# Editing a minibinder against an ADP-ribosylglycohydrolase family protein

A tyrosine stands out on one helix of this target, an ADP-ribosylglycohydrolase family protein from Epsilonproteobacteria, with a leucine and several basic residues on the neighbouring turns. A 69-residue minibinder was modelled against that surface and changed one residue at a time. Nothing here was measured: every structure and every effect is a prediction.

Target sequence: MEIKNRYKGSMLGLAVGDALGAPVEFTTKDSFEKIEHYRRGGKFNVEIGEYTDDTSLALCLAQSLIDRNGSDQKDQLSKYLKWFEEGYMSANGRSIGCGKVTLRALYRYMSQDCSECGNSRLTKGAGNGSLMRIAPVALFYANDMKLAMKMAKESSLTTHGLPICSDACIYMTGLIVGAIEGKSKDELLSVDYAKTLFDYVENYTFHEEVVALAQGDYKNKSRDEIEAKGYVINTLESALWAFYNTSTFDDGLILVVNLGNDADTVGAVYGQLAGAYYGDDAIAIEYKDGLMKREFIEELAEKLLRGSL

Starting binder: SRSARFGREIGKEEAERRYEILARHLSQLGASGEENIELLKEIIEDIVHPELKKAFEELLREMKAEARR

Backbone model:
């Protein structure tokens, strides 16, 4: 498989997961008709193939890495603010779905000109808002795992300062880079690989819940035991659980978004990893053809690849 | 610091624009009125722009008054 297909797969997978899950966000599991195709509606009255903040912010992050030829935290924040104020990188010109932690960070940025606006003293900020957009960092830095992990932490810190959030971003980045390298699913999800990833970050203690997640207990959980909530550990667990329990991009996508709750974000997080793993050709053509801004997303993925070299 | 765009003072028109944008996004949140009030309190604590702070303090008073009806 060409590496380009993995780059496009990760970014398209993120957007497809977001757009498919968006109509059933804020629902309880099994309270809605099973979703297998794009649907209009939900809390934000999305259109067919309309992605939300997950994709919009990922595209902001991708464009920042491309424009700056690397990570620049203030440029990331300035582009997130442009999204927030003007709908920059949105599917159709409207900015929808901004989470509380991101909103607070953008107001700090406006007031204080911070680079790390995610202030770790805020103990209630353990949301998934940095995890959901992280793929561009993994893609841009795929040839240098240590740097990819460092930049993933720095990107999370722009809006999400709690160690549980940034450590989840570091682990997810390691999984995406491993998928780009062509590692098997069994290796990616192994305890040994997690240990290897954590050892890249010298003199650092990972948050205990991230370490515990990486031990793989989700492999033994039933669908009824998985909760697709906005707490960052629940989000990442749901995505890894769906990836583990299926053998195609589409089956895992359908499995994870039908958990309801934070469906668009578990879809986006699943799609980042599974898309890198399976490649863009493995994503059903129906999902790609129906996705708003498909060609632009593909263009940014190719630019991330060129920047990585 | 020459980061004046994000510095200590902004014009009244810019403060009003940012208030309107914030209000639009708060209306989209699925949170209760009480949760939105707490979020706005936390935002205001970090605002150093006098005009923006005033605008958001007024919004907070309006939200508290609405919640008590």
């Amino acid at each position: 498989m060409e590496i380009k297909n993995r780059y496009k797969g990760s970014m398209l997978g993120l957007a497809v997961g977001d757009a498919l899950g968006a109509p059933v966000e804020f629902t309880t599991k099994d309270s809605f008709e099973k979703i297998e195709h794009y649907r209009r509606g939900g809390k934000f009255n999305v259109e067919i193939g309309e992605y939300t903040d997950d994709t919009s912010l990922a595209l902001c992050l991708a464009q920042s890495l491309i424009d700056r030829n690397g990570s620049d935290q203030k440029d990331q924040l300035s582009k997130y603010l442009k999204w927030f104020e003007e709908g920059y990188m949105s599917a159709n010109g409207r900015s929808i779905g901004c989470g509380k932690v991101t909103l607070r960070a953008l107001y700090r940025y406006m007031s204080q000109d911070c680079s790390e606006c995610g202030n770790s003293r805020l103990t209630k900020g353990a949301g998934n808002g940095s995890l959901m957009r992280i793929a561009p960092v993994a893609l841009f830095y795929a040839n240098d795992m240590k740097l990819a992990m460092k930049m993933a932490k720095e990107s999370s810190l722009t809006t999400h300062g709690l160690p549980i959030c940034s450590d989840a971003c570091i682990y997810m980045t390691g999984l995406i880079v491993g998928a780009i390298e062509g590692k098997s699913k069994d290796e990616l999800l192994s305890v040994d690989y997690a240990k290897t990833l954590f050892d890249y970050v010298e003199n650092y203690t990972f948050h205990e819940e991230v370490v515990a997640l990486a031990q793989g207990d989700y492999k033994n959980k039933s669908r009824d035991e998985i909760e697709a909530k906005g707490y960052v550990i629940n989000t990442l667990e749901s995505a890894l659980w769906a990836f583990y329990n299926t053998s195609t991009f589409d089956d895992g996508l359908i499995l994870v978004v039908n958990l309801g709750n934070d469906a668009d974000t578990v879809g986006a997080v699943y799609g980042q990893l599974a898309g890198a793993y399976y490649g863009d050709d493995a994503i059903a053509i129906e999902y790609k053809d129906g996705l708003m801004k498909r060609e632009f997303i593909e263009e940014l993925a190719e630019k991330l690849l060129r920047g990585s070299l | 610091s020459r980061s004046a765009r994000f510095g200590r003072e902004i014009g009244k028109e810019e403060a009003e624009r940012r208030y309107e944008i914030l209000a639009r996004h708060l209306s989209q949140l699925g949170a209760s009125g009480e949760e939105n009030i707490e979020l706005l309190k936390e935002i205001i604590e970090d605002i150093v722009h006098p005009e923006l702070k005033k605008a958001f303090e007024e919004l907070l008073r309006e939200m508290k008054a609405e919640a008590r009806r």

The tyrosine, Tyr107, met the binder's Leu22, Ile43 and Phe56, one from each of its three helices. The binder's first helix ran past the target's Phe84, Glu85 and Ser95 toward Lys43, while its second lay along the target's Lys100, Arg104 and Arg108. Each mutant was made from the best design so far and compared with it.

## 1. Isoleucine in place of His25

His25, in the binder's first helix, rested against the target's Phe84 and Ser95, hydrogen bonding to the serine and to the Phe84 backbone. Isoleucine here weakened predicted binding and was not kept. It touched the target's Phe84 and Leu103, but its side chain cannot form hydrogen bonds. New contacts elsewhere apparently did not make up for the loss.

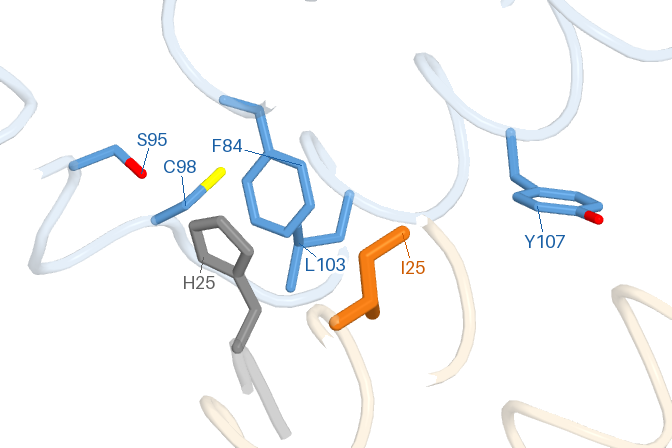
Isoleucine (orange) in place of His25 (gray), with the target's Phe84, Ser95, Cys98, Leu103 and Tyr107 in blue. Here and below, any dashes link polar atoms that lie close in one sampled model; only those that persist from model to model count as bonds in the text.

## 2. Methionine in place of Phe6

Phe6 lay in the binder's N-terminal loop and made no lasting contact with the target. Once methionine was introduced, the binder was predicted to be neither tighter nor weaker, so phenylalanine stayed. Methionine found no partner either, which probably explains the indifference.

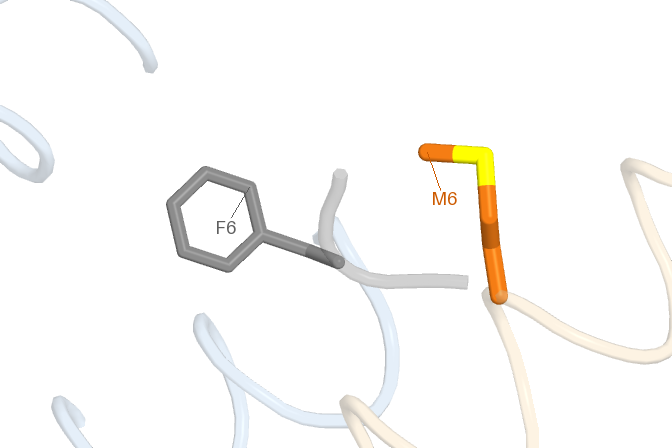
Methionine in place of Phe6, with the old binder laid onto the new pose and no target residue close enough to draw.

## 3. Leucine in place of Gln28

Gln28, at the end of the first helix, leaned on the target's Phe44 and Ile96. It hydrogen bonded to the Ser95 backbone and, through its own backbone, to Lys43. With leucine included, the binder was expected to underperform the best design so far. Leucine only grazed Phe44 and both hydrogen bonds disappeared, suggesting that these target loops suit a polar side chain able to pair with exposed backbone.

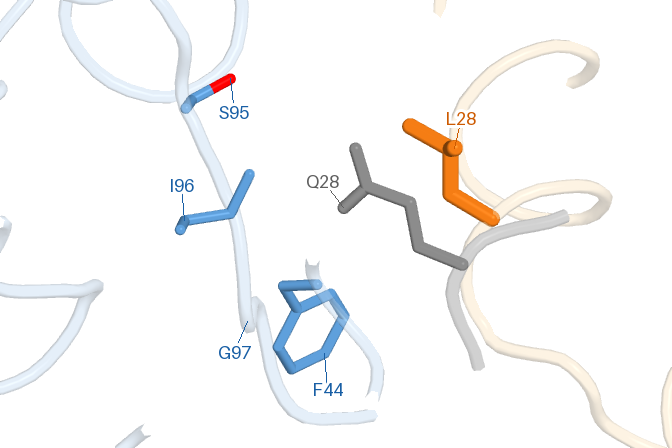
Leucine in place of Gln28, beside the target's Phe44, Ser95, Ile96 and Gly97.

## 4. Aspartate in place of Ile43

Ile43, in the second helix, sat against the target's Leu103 and Tyr107. Frankly, the aspartate mutant looked like a large step backward in the prediction. It could not be placed reliably on the target, so its contacts are unknown. A carboxylate would probably pay dearly for shedding water between a leucine and an aromatic ring.

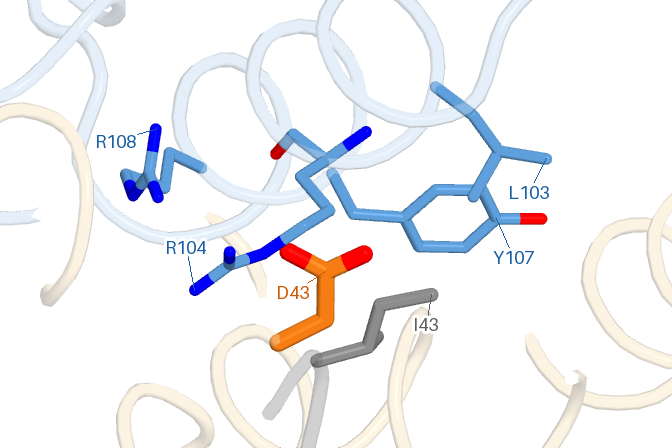
Aspartate in place of Ile43, laid onto the earlier design's pose, with the target's Leu103, Arg104, Tyr107 and Arg108.

## 5. Aspartate in place of Leu39

One turn earlier in that helix, Leu39 lay against the target's Lys100 and Arg104. Predicted binding deteriorated after the change to aspartate. The new residue formed a salt bridge with Lys100 but no longer reached Arg104. Lysine and arginine have long hydrocarbon stems, and covering those seems to have been worth more than pairing an exposed charge.

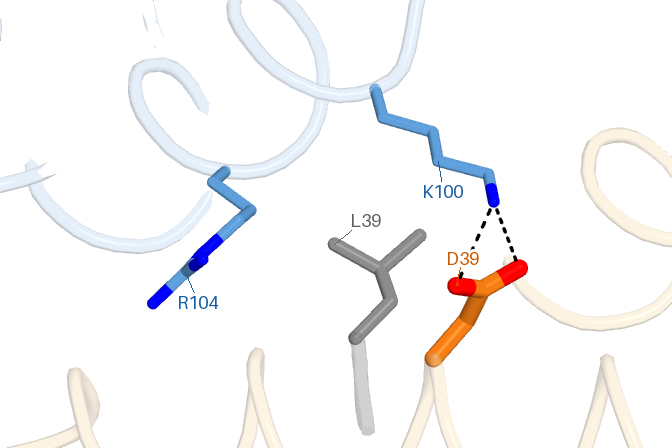
Aspartate in place of Leu39, with the target's Lys100 and Arg104.

## 6. Asparagine in place of Gly30

This edit put asparagine in the loop after the first helix, where Gly30 had only brushed the target's Lys43. Predicted binding was greatly enhanced, and the mutant became the best design so far. Asn30 reached the target's Phe26. Elsewhere, the binder's Arg24 gained a hydrogen bond to the Ser95 backbone, and its Arg18 traded a backbone hydrogen bond to Tyr107 for a salt bridge with Glu85. The side chain probably extended the interface, and replacing a flexible glycine may also have steadied the loop.

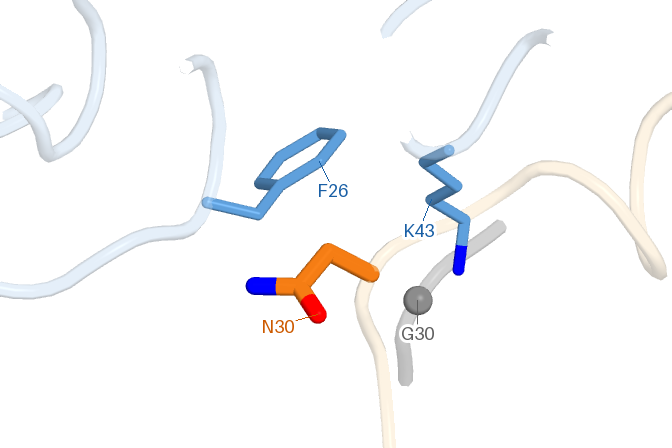
Asparagine in place of Gly30, with the target's Phe26 and Lys43.

## 7. Valine in place of Phe56

Phe56 reached from the third helix to the target's Tyr107. Valine at this position weakened modelled binding and was not carried forward. It made no persistent contact with the target, most likely because it was too short to span the distance to the tyrosine.

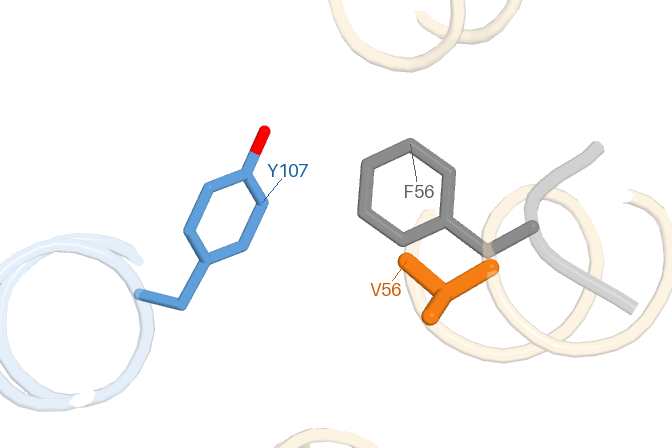
Valine in place of Phe56, with the target's Tyr107.

## 8. Glutamate in place of Asp46

Asp46, in the second helix, formed a salt bridge with the target's Arg104 and a backbone hydrogen bond to Ser111. Once glutamate was introduced, the binder became neither tighter nor weaker in the prediction, and aspartate stayed. The salt bridge survived while the hydrogen bond went, so this position seemed able to accommodate an acid of either length.

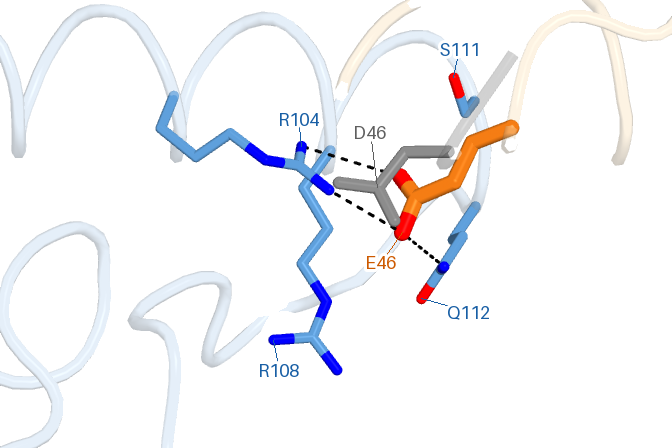
Glutamate in place of Asp46, with the target's Arg104, Arg108, Ser111 and Gln112.

## 9. Arginine in place of Phe56

Here arginine replaced the third-helix ring that rested on the target's Tyr107. As long as it was included, the binder was predicted to fall far short of the best design so far. Arg56 held no stable contact with the target, and the binder's Arg24 lost its hydrogen bond to the Ser95 backbone. Taken with the valine result, this suggests that the position needs both reach and a nonpolar surface.

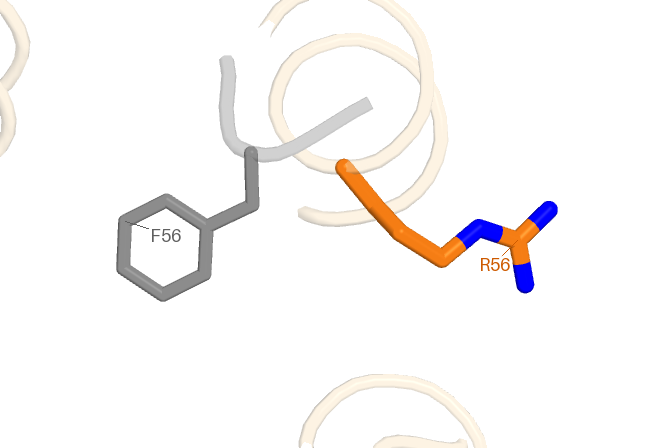
Arginine in place of Phe56, with the old binder laid onto the new pose and no target residue near enough to show.

## 10. Glutamate in place of Leu39

The binder's Leu39 still lay across the target's Lys100 and Arg104. The glutamate mutant looked like a major setback for predicted binding. It touched Lys100 without a salt bridge and lost Arg104. The binder's Asn30 also left Phe26, while its Val48 met the target's Ser111 and Gln112, hinting at a shifted pose. Both acids had now given up the Arg104 contact, consistent with a need for hydrophobic packing here.

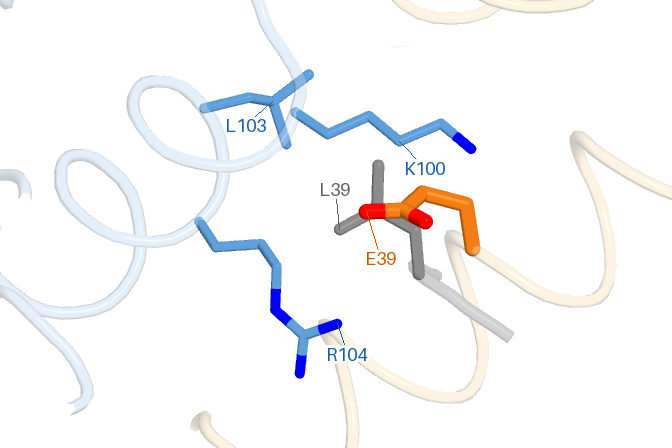
Glutamate in place of Leu39, with the target's Lys100, Leu103 and Arg104.

## 11. Lysine in place of Arg24

Arg24, in the first helix, hydrogen bonded to both the backbone and the side chain of the target's Ser95. Computed binding after the change to lysine remained comparable, and arginine was retained. Lysine only skimmed Ser95, so those hydrogen bonds probably added little, perhaps because water could replace them.

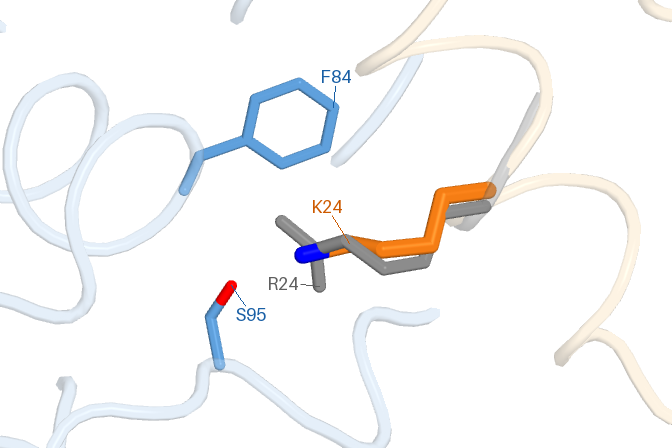
Lysine in place of Arg24, with the target's Phe84 and Ser95.

## 12. Serine in place of Arg18

This edit put serine in the first helix, where Arg18 had formed a salt bridge with the target's Glu85 and lain against Met110. Predicted binding was enhanced, and this mutant, carrying both Ser18 and Asn30, became the best design so far. Serine itself scarcely touched Tyr107, and the binder's Leu22 lost contact with Leu103. However, the binder's Ala4 now settled against the target's Ser111, Gln112 and Asp113. Removing the bulky arginine may have made room for the N-terminal loop to dock.

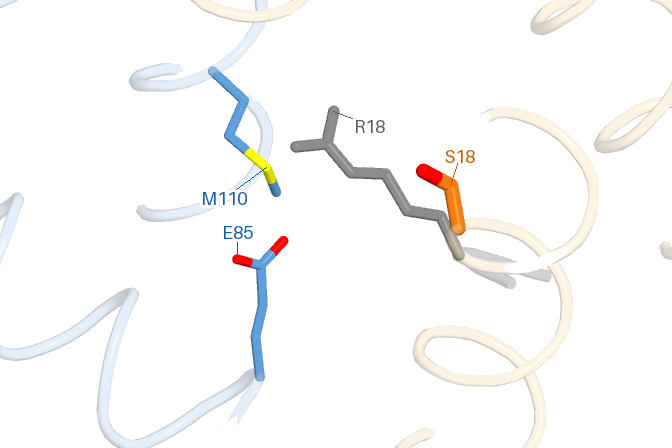
Serine in place of Arg18, with the target's Glu85 and Met110.

## 13. Tyrosine in place of Ile21

Ile21, in the first helix, fitted against the target's Phe84 and Glu85. Tyrosine here sharply weakened predicted binding. No dependable pose emerged, so contacts cannot explain the result. The larger ring may simply have been too big for the space.

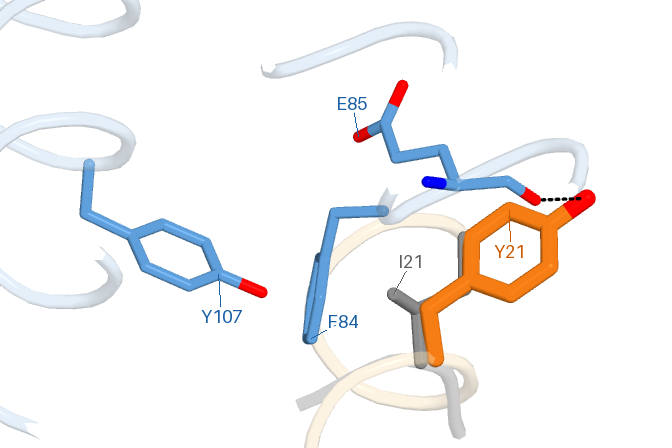
Tyrosine in place of Ile21, with the target's Phe84, Glu85 and Tyr107.

## 14. Lysine in place of Leu26

Leu26, also in the first helix, made only glancing contact with the target's Leu103. Once lysine was introduced, the design became a far weaker binder in the prediction. Its placement on the target was uncertain, and losing so slight a contact hardly accounts for that. The leucine may support the binder's own core, where a charge would be costly.

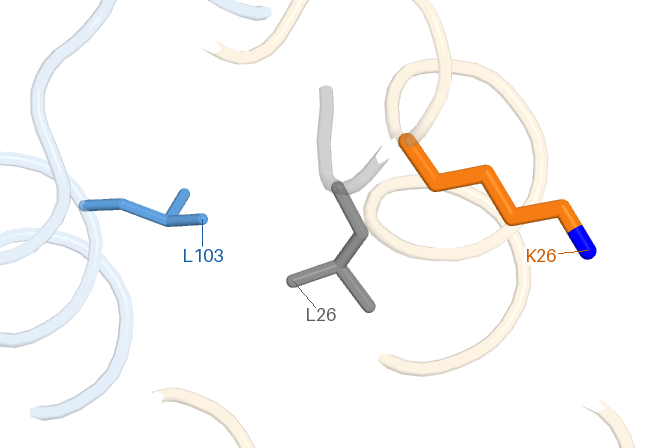
Lysine in place of Leu26, with the target's Leu103.

## 15. Proline in place of Ala4

Ala4, in the N-terminal loop, nestled against the target's Ser111, Gln112 and Asp113. With proline included, the binder was expected to track the best design so far closely, and alanine stayed. Proline met the target's Leu81 and Tyr109 instead. The binder's Ser3 moved from Asp113 to Tyr109 and Met110, its Arg5 lost a backbone hydrogen bond with Met110, and its Phe6 left Tyr107. The loop apparently had another arrangement of similar worth.

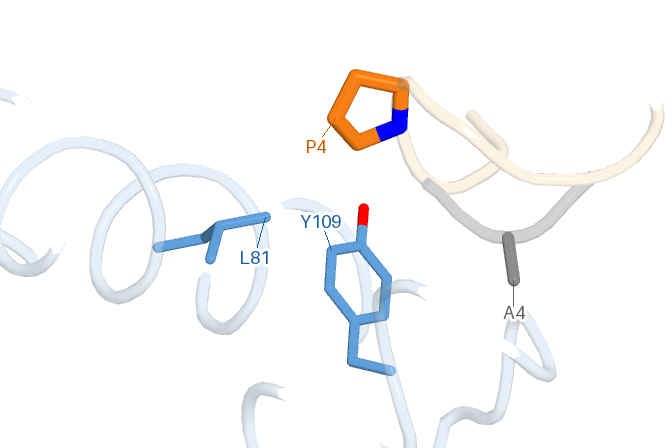
Proline in place of Ala4, with the old binder laid onto the new pose beside the target's Leu81 and Tyr109.

## 16. Alanine in place of Ile43

By now the second helix's Ile43 rested on the target's Arg104 and Tyr107. Honestly, the alanine mutant looked like a long step backward in modelled binding. As with aspartate, no trustworthy pose was found. Alanine carries no charge, so the loss of hydrophobic bulk beside Tyr107 is the simplest explanation for both.

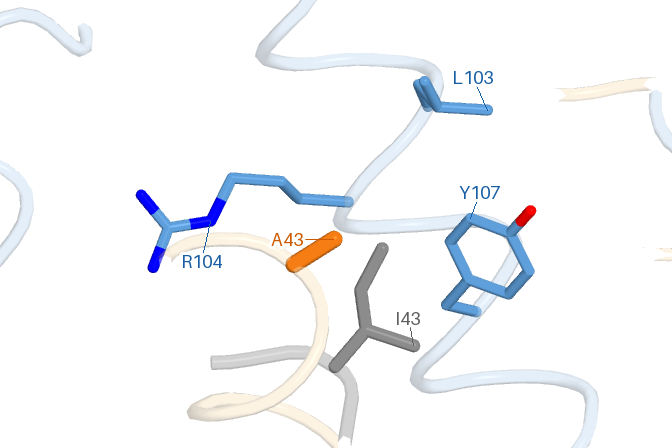
Alanine in place of Ile43, with the target's Leu103, Arg104 and Tyr107.

## 17. Phenylalanine in place of Arg24

The binder's Arg24 still held its hydrogen bonds to the target's Ser95. Predicted binding after the change to phenylalanine remained comparable, and the edit was not kept. The ring only brushed Ser95. With lysine and phenylalanine both tolerated, neither the charge nor the hydrogen bonds appeared essential.

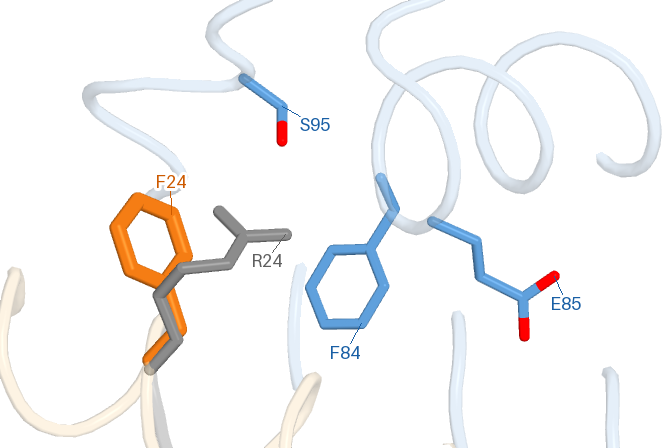
Phenylalanine in place of Arg24, with the target's Phe84, Glu85 and Ser95.

## The final design and what the target wants

The best design overall was mutant 12, with serine in place of Arg18 and asparagine in place of Gly30. It was predicted to bind far better than the starting design, and its interface was modelled with confidence.

Final binder: SRSARFGREIGKEEAERSYEILARHLSQLNASGEENIELLKEIIEDIVHPELKKAFEELLREMKAEARR

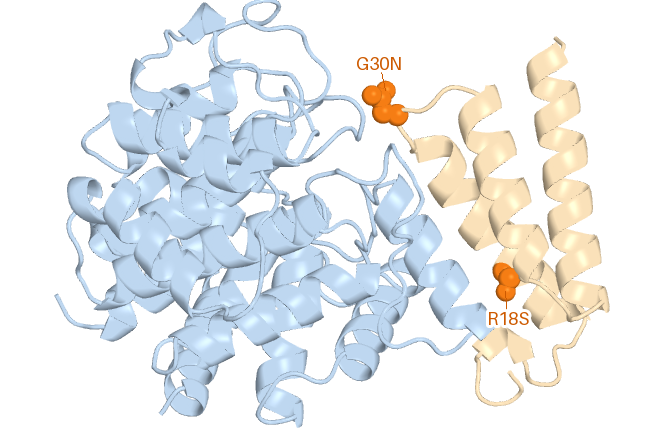
The final complex, with the target in pale blue, the binder in pale orange, and the Ser18 and Asn30 side chains as orange spheres.

The predictions favored hydrophobic cover for the target's Tyr107 helix: a substantial aliphatic side chain at binder position 43, an aromatic ring at 56, and leucine at 39 across Lys100 and Arg104. The binder's Glu42 and Asp46 paired with Arg104, and either acid served at 46. Around the target's Phe84 and Ser95, the preference was for isoleucine at binder position 21 and for hydrogen bonding from histidine at 25 and glutamine at 28.

The predicted gains came at the edges, from asparagine at 30 reaching the target's Phe26 and from a small serine at 18, which seemed to admit the N-terminal loop. Positions 4 and 24 tolerated the edits tried, as did position 6 before that loop docked. The predictions argued against charges at 26, 39, 43 and 56, smaller side chains at 43 and 56, a bulky ring at 21, and aliphatic replacements at 25 and 28.